# Fitting a nanobody to the small subunit of exodeoxyribonuclease 7

A surface that mixes opposite charges with exposed backbone is awkward to bind, because each polar group that gives up water needs a new partner. The small subunit of exodeoxyribonuclease 7 from Chloroflexota posed this problem, with a loop near its N-terminus lying beside helices that carry acidic, basic and leucine side chains. All structures and binding outcomes described here were computed rather than measured.

Target sequence: MSDTSANSFDGLSFEDAYTELEKLVARLESGELTLEQSVDVFERGRGLTAYCQQLLDAASLRVDQIADDGGLSPHA

Starting nanobody: EVQLVESGGGLVQAGGSLRLSCVASGIDVETNSFAWYRQPPGNERDWVATISPTGISVADSVKGRFTVSRDNAKNTLYLQMNSLEPEDTATYYCWDLLDNIWGQGTLVTVSS

Folding the sequences together gives this model.
Amino acid sequence: MSDTSANSFDGLSFEDAYTELEKLVARLESGELTLEQSVDVFERGRGLTAYCQQLLDAASLRVDQIADDGGLSPHA
Amino acid sequence: EVQLVESGGGLVQAGGSLRLSCVASGIDVETNSFAWYRQPPGNERDWVATISPTGISVADSVKGRFTVSRDNAKNTLYLQMNSLEPEDTATYYCWDLLDNIWGQGTLVTVSS
Repeated sequence: MSDTSANSFDGLSFEDAYTELEKLVARLESGELTLEQSVDVFERGRGLTAYCQQLLDAASLRVDQIADDGGLSPHA
Repeated sequence: EVQLVESGGGLVQAGGSLRLSCVASGIDVETNSFAWYRQPPGNERDWVATISPTGISVADSVKGRFTVSRDNAKNTLYLQMNSLEPEDTATYYCWDLLDNIWGQGTLVTVSS
């Protein structure tokens, strides 16, 4: 299926992205989606999960840079 | 059923202002995240802005010129566009992230 689905999570804070992900999961668990709707929700969930992971990786990198191993920039 | 309807587009002179509306039904604008995108003629869609329960974010290319707001009583999102430039010419869409629903778009043409 197309990777051209909107990957438009720009501007979401981690908290908002996580909340939206929780809403998508609740939709999948509801048992009320058609197969077509479930595929769509899953694809958006996959994209949103990747976005959340990107934000976590960035935060983890900043923590590692703050760890006092001498002279590293805290920029991230 | 979730439906988004954009309006407010039109022809405007460079340096002018325009406010777009996105009326939502089937989903509350207060508690969900939405985004504005634009598609310039012959080009791909570009992210413009996102509005969420905790905040608003705007693309660097329009920062300081465009702002986003919502009116919860009317269940409507707004995109206020100021200091418009010819390169802002595009079809503008609002997008419901949760339901993956797009509006049909409203055309904005900025003439020099």

Residues are numbered sequentially along each chain, without an antibody numbering scheme. Every edit was made in the binder, and each mutant was built from and compared with the best design up to that point, called the reference.

## 1. D99Y

In CDR3, D99 formed a salt bridge with the target's R27. With D99Y, predicted binding improved, and the mutant became the reference. Y99 packed against R27, and the backbone of neighbouring L98 gained a hydrogen bond to the same arginine. An aromatic ring can lie along an arginine side chain, which may have been worth more than an ion pair competing with water.

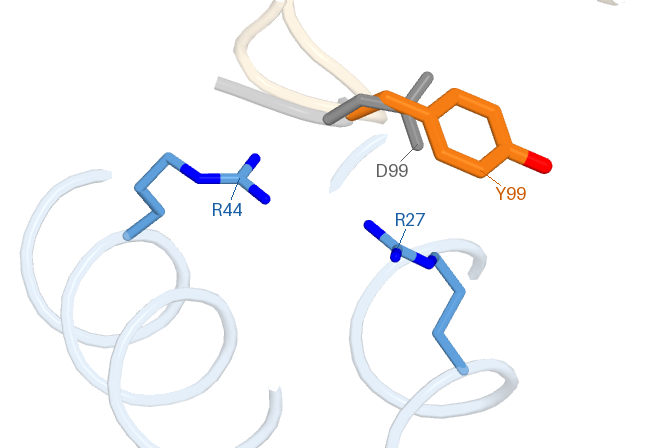
D99Y is shown with target residues R27 and R44, with the old side chain gray, the new one orange and the target's residues blue. In every panel, a dashed line is a polar contact in that particular model; the text goes by what most predictions agree on, which may be fewer bonds.

## 2. N32D/L98M

N32 in CDR1 hydrogen-bonded to the target's K23, while L98 lay against target K23, L24 and R27 and bonded through its backbone to R27 and R44. Carrying N32D/L98M, the binder was predicted to be impaired. It could not be placed reliably on the target, so neither the new charge nor the more flexible methionine could be singled out.

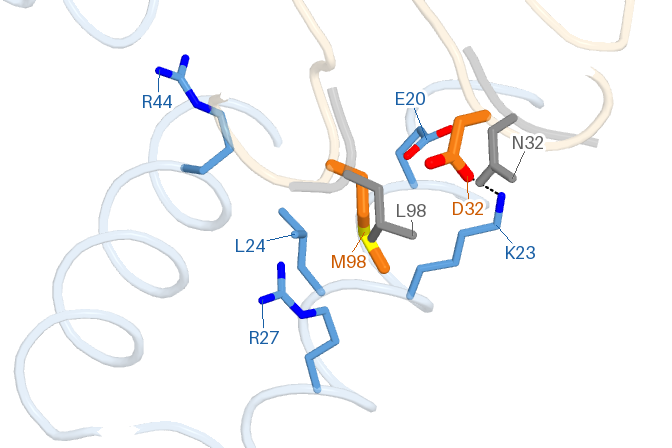
L98M and N32D are shown with target residues E20, K23, L24, R27 and R44.

## 3. S52M/P53L/Y99F

In CDR2, S52 hydrogen-bonded to the target's D16 and P53 grazed it, while Y99 rested on target R27. After S52M/P53L/Y99F, modelled binding deteriorated and the binder's position became uncertain. Methionine cannot replace a hydroxyl as a partner for aspartate, although the other edits may also have contributed.

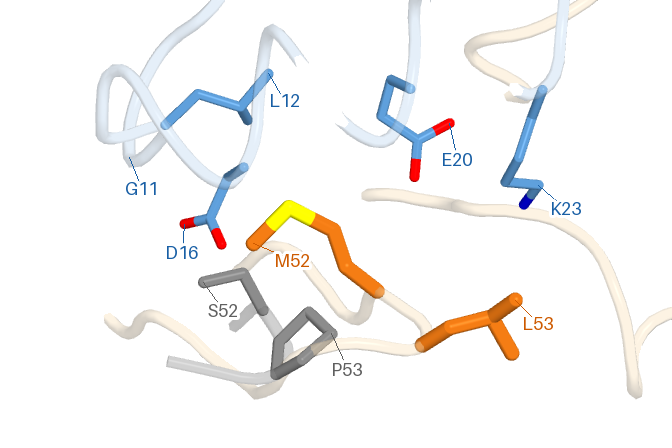
S52M and P53L are shown with target residues G11, L12, D16, E20 and K23.

## 4. N32R/N100D

N32 bonded to the target's K23, and N100 in CDR3 bonded to target D40 while packing against R44. Owing to N32R/N100D, the complex was expected to weaken greatly. No dependable structure emerged, but each edit put a charge where a neutral amide had met a target residue of that same charge, making repulsion a plausible cause.

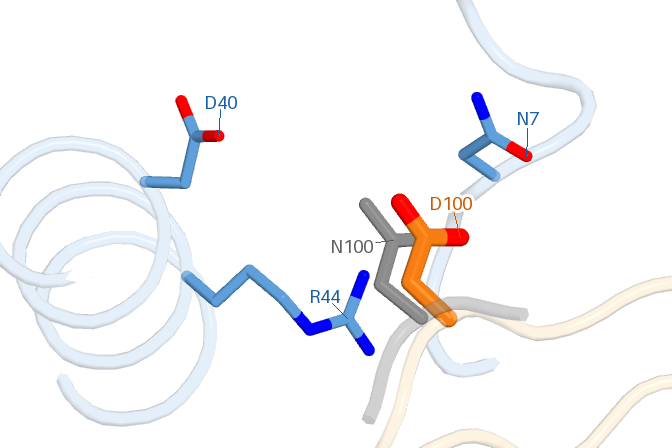
N100D is shown with target residues N7, D40 and R44.

## 5. S33T/P53V/I56F

S33 in CDR1 packed against the target's E20 and hydrogen-bonded to it through both side chain and backbone. P53 only brushed target D16, and I56 had no consistent partner. The complex bearing S33T/P53V/I56F was predicted to be tighter, and all three edits were kept. T33 preserved the bonds to E20, while V53 and F56 stayed peripheral, so the contacts did not explain the gain.

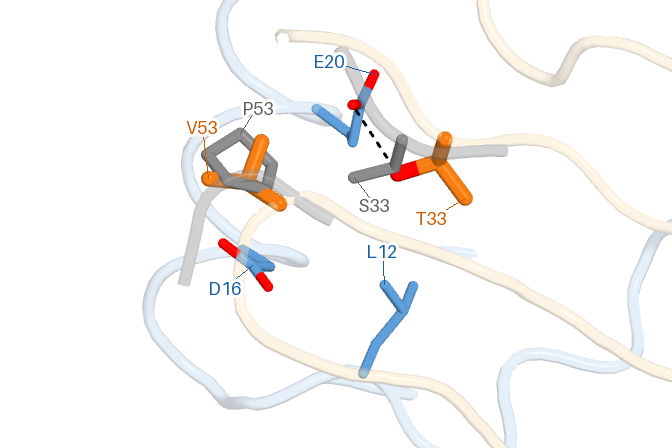
S33T and P53V are shown with target residues L12, D16 and E20.

## 6. G55S/S57G

In CDR2, G55 made slight contact with the target's D16, and S57 lay against target G11. With G55S/S57G, computed binding improved, giving a new reference.

S55 packed on target L12 and S13, hydrogen-bonded to the S13 backbone, and engaged D16 through both side chain and backbone. G57 made only glancing contacts. Elsewhere, T50 gained packing on target L12, while S52 lost its bond to D16 and T54 its packing there. The network around S55 was the likely benefit, although the edits were not separated.

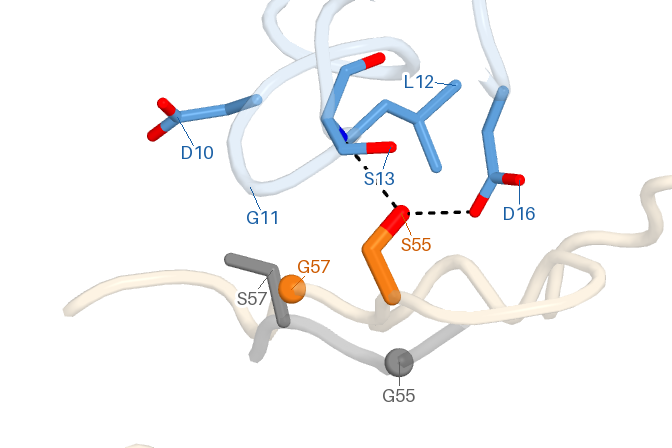
G55S and S57G are shown with target residues D10, G11, L12, S13 and D16.

## 7. S55G/L98F/N100L

S55 held the target's L12, S13 and D16, L98 lay on target K23 and R27, and N100 met target D40 and R44. Carrying S55G/L98F/N100L, the binder was predicted to be severely impaired and had no well-defined placement. Two hydrogen-bonding side chains had been removed and a bulky ring added, and any of these changes could have been responsible.

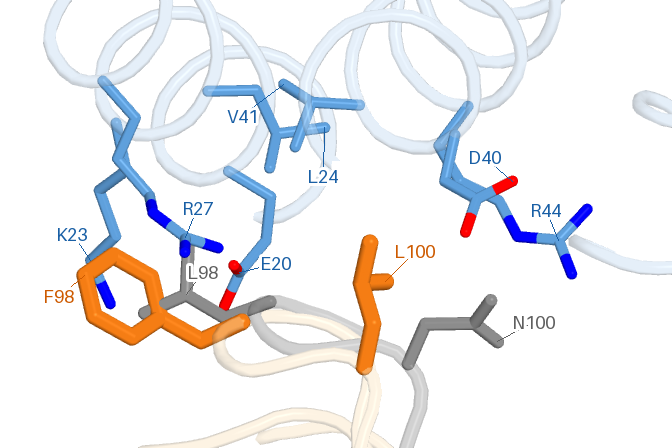
L98F and N100L are shown with target residues E20, K23, L24, R27, D40, V41 and R44.

## 8. L98I

L98 packed against the target's K23 and R27, with backbone bonds to R27 and R44. Predicted binding after L98I remained comparable, and leucine was retained. I98 kept those backbone bonds and packed on target E20, K23 and L24, while T33 lost its backbone bond to E20. An aliphatic side chain of the same size apparently traded one set of contacts for an equivalent one.

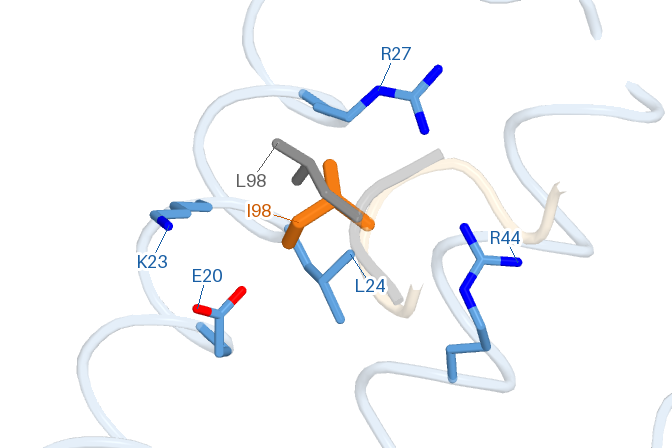
L98I is shown with target residues E20, K23, L24, R27 and R44.

## 9. T33H/V53N

T33 hydrogen-bonded to the target's E20, and V53 lay at the fringe of target D16. Owing to T33H/V53N, the modelled complex weakened sharply. H33 packed on target L12 and E20 and kept the backbone bond, but the side-chain bond to E20 was gone. N53 remained marginal, and binder residues W47, T50 and S55 each lost some packing on the target loop. Replacing a small hydroxyl with a ring may have disturbed the fit, though V53N could not be excluded.

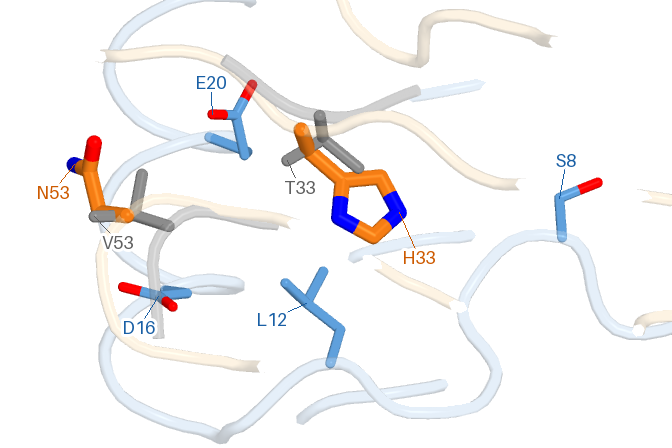
T33H and V53N are shown with target residues S8, L12, D16 and E20.

## 10. T31L/T33S/V53P

The backbone of T31 in CDR1 bonded to the target's K23, T33 engaged target E20, and V53 skimmed D16. The complex bearing T31L/T33S/V53P was predicted to be looser. All three positions kept their contacts, while S55 lost its packing on target L12 and T50 gained contacts with D10 and G11. Two edits reversed changes from mutant 5, hinting that T33 or V53 helped, but L31 confounded the comparison.

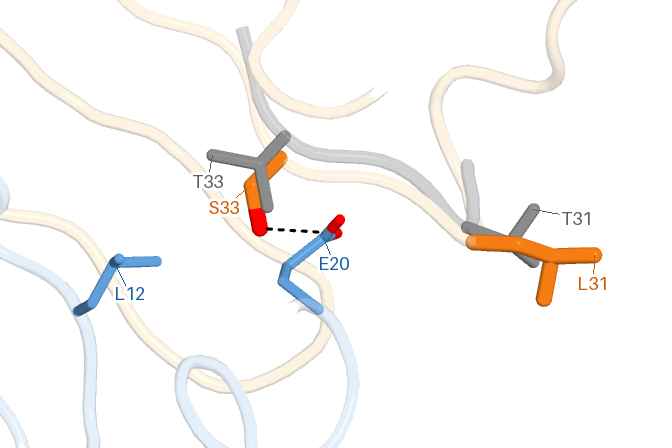
T33S and T31L are shown with target residues L12 and E20.

## 11. T50N/T54S

In CDR2, T50 bonded to the backbone of the target's S8 and packed on L12, while T54 hydrogen-bonded to target D16. With T50N/T54S, predicted binding improved, and this mutant became the reference. N50 bonded to the backbone of both target S8 and D10 and packed on F9, and S54 preserved the bonds to D16. An amide can both donate and accept hydrogen bonds, which probably suited the exposed loop backbone, though S54 may have shared the credit.

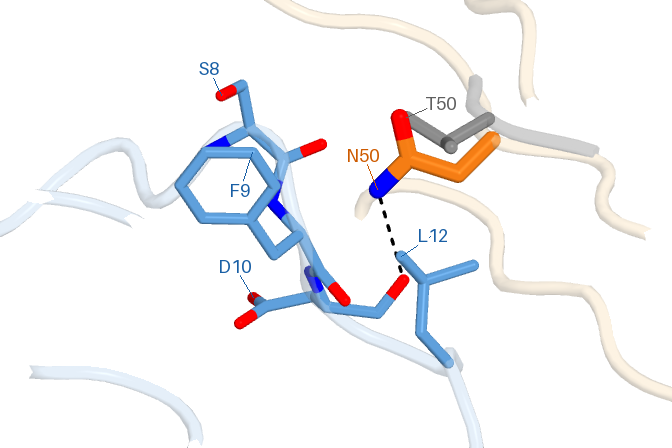
T50N is shown with target residues S8, F9, D10 and L12.

## 12. N50E/S54L/F56Q

N50 bridged the backbone of the target's S8 and D10, S54 bonded to target D16, and F56 grazed G11. Carrying N50E/S54L/F56Q, the binder was expected to bind far more weakly, and its position could not be established. Plausible costs included a negative charge near target D10 and the loss of a hydroxyl beside D16.

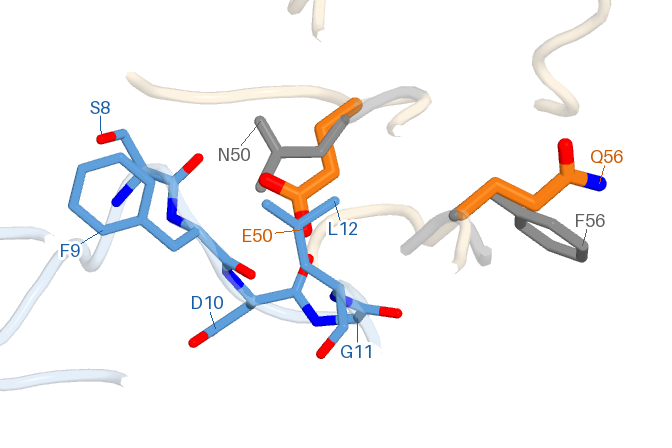
N50E and F56Q are shown with target residues S8, F9, D10, G11 and L12, with the mutant laid onto the earlier design's pose.

## 13. L97R

L97 in CDR3 packed against the target's F9, E20 and L24, with a backbone bond to R44. Computed binding after L97R deteriorated greatly. R97 retained most of these contacts and reached the backbone of target S8, but it no longer packed on L24 and formed no salt bridge with E20. L98 gained contacts with target E20 and L24, while T33 lost its backbone bond to E20. Placing a charge in this partly hydrophobic patch probably cost more than the new bonds returned.

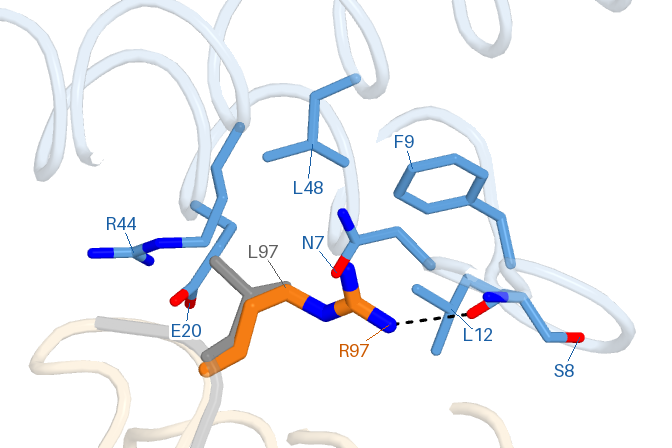
L97R is shown with target residues N7, S8, F9, L12, E20, R44 and L48.

## 14. N50T/Y99D

N50 gripped the target's loop backbone, and Y99 lay against target R27. Owing to N50T/Y99D, which restored two starting residues, the predicted complex weakened. T50 bonded to target S8 but not D10. D99 recovered the salt bridge, while L98 lost its backbone bond to R27. The result agreed with mutants 1 and 11, although it did not apportion the loss.

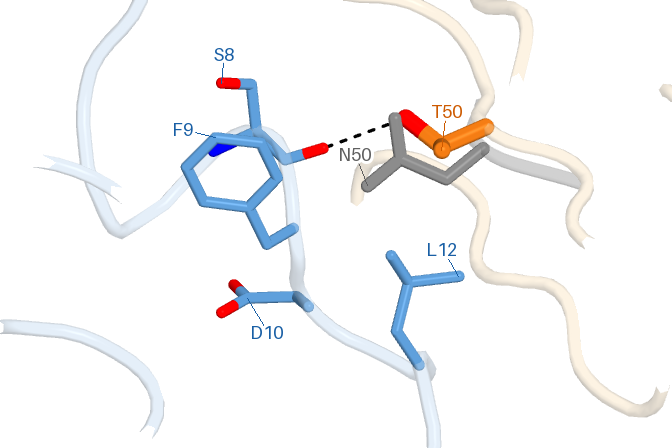
N50T is shown with target residues S8, F9, D10 and L12.

## 15. S55L

S55 packed on the target's L12 and S13 and hydrogen-bonded to S13 and D16. The complex bearing S55L was predicted to be much looser. L55 kept only the packing on S13, and new bonds from S52 and V53 to target D16 did not compensate. The position seemed to depend on serine's combination of small size and a hydroxyl.

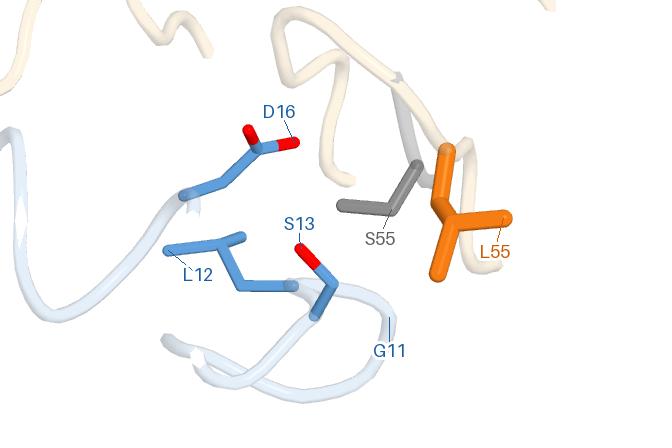
S55L is shown with target residues G11, L12, S13 and D16.

## 16. S55T

S55T added a methyl group to the serine that met the target's L12, S13 and D16. With this edit, modelled binding was severely compromised. T55 kept the hydrogen bonds and added one to the backbone of target G11, but no longer packed on L12. The contacts hardly explained so large a loss, which suggested that the space was too tight for a branched side chain.

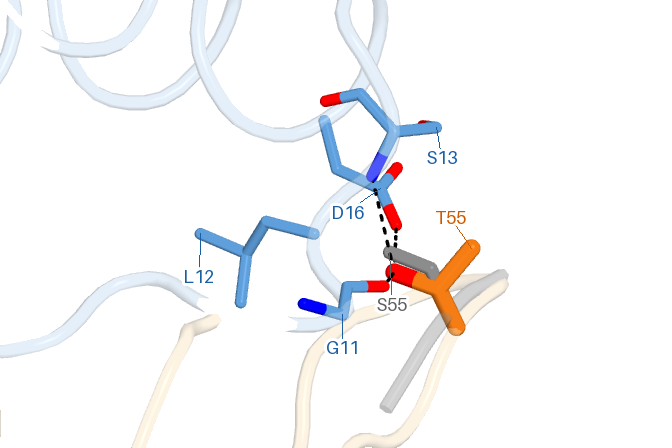
S55T is shown with target residues G11, L12, S13 and D16.

## 17. S55E

The hydroxyl of S55 was a partner for the target's D16. Carrying S55E, the binder was predicted to be greatly impaired. E55 packed on target G11 and S13 and still bonded to the S13 backbone, but it lost the L12 contact and the bonds to D16. Its carboxylate lay close to that of D16, so repulsion probably compounded the extra bulk.

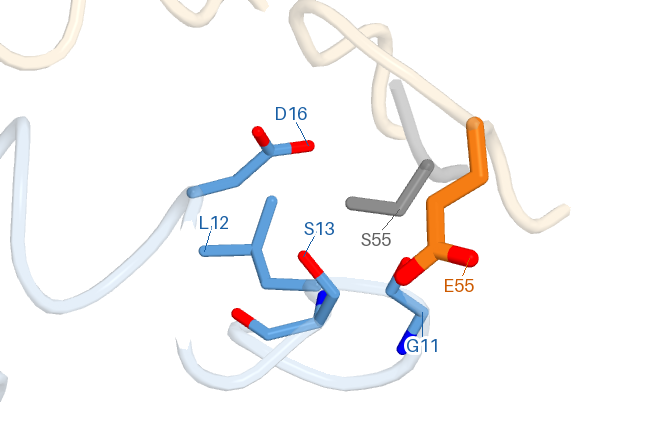
S55E is shown with target residues G11, L12, S13 and D16.

## 18. N50F/S54R/G57L

N50 bonded to the backbone of the target's S8 and D10, S54 engaged target D16, and G57 lightly touched D10 and G11. Predicted binding after N50F/S54R/G57L deteriorated steeply. F50 packed on target S8 and F9 without hydrogen bonds, R54 formed a salt bridge with D16, and L57 lay on G11. Framework residue W47 lost its packing on target S8 and D10, and T33 lost contact with L12. Together, the larger side chains may have held the binder away from the loop.

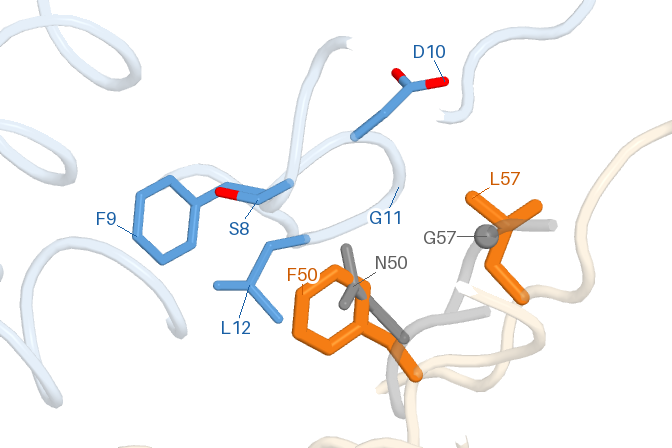
N50F and G57L are shown with target residues S8, F9, D10, G11 and L12.

## The final design and what the target wants

Mutant 11 was the best design overall, carrying S33T/T50N/P53V/T54S/G55S/I56F/S57G/D99Y. Its interface was modelled with confidence, and its predicted binding was far better than that of the starting nanobody.

Final sequence: EVQLVESGGGLVQAGGSLRLSCVASGIDVETNTFAWYRQPPGNERDWVANISVSSFGVADSVKGRFTVSRDNAKNTLYLQMNSLEPEDTATYYCWDLLYNIWGQGTLVTVSS

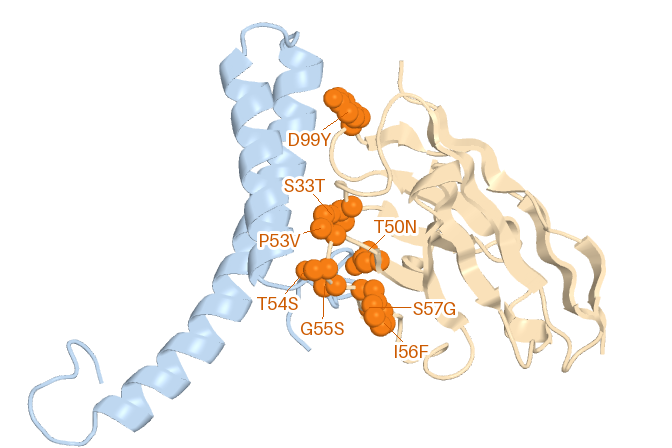
The whole final complex is shown with the target pale blue, the binder pale orange and the side chains that differ from the start as orange spheres.

Against the target's loop and D16, the predictions favored small, neutral hydrogen-bonding residues. Binder N50 paired with the loop backbone, with W47 packed alongside, while S54 and S55 engaged D16. Position 55 was especially selective, as even threonine was a poor substitute. The best design also kept a small hydroxyl at position 33 for target E20, and neutral amides at 32 and 100 for target K23 and D40, although these positions were only changed in combination.

In CDR3, the predictions favored nonpolar packing supported by backbone bonds to the target's arginines: leucine at 97, leucine or isoleucine at 98, and tyrosine at 99 against target R27. They disfavored added bulk facing the target's loop, arginine at 97, and charges placed beside like charges. A salt bridge alone was no assurance of better predicted binding.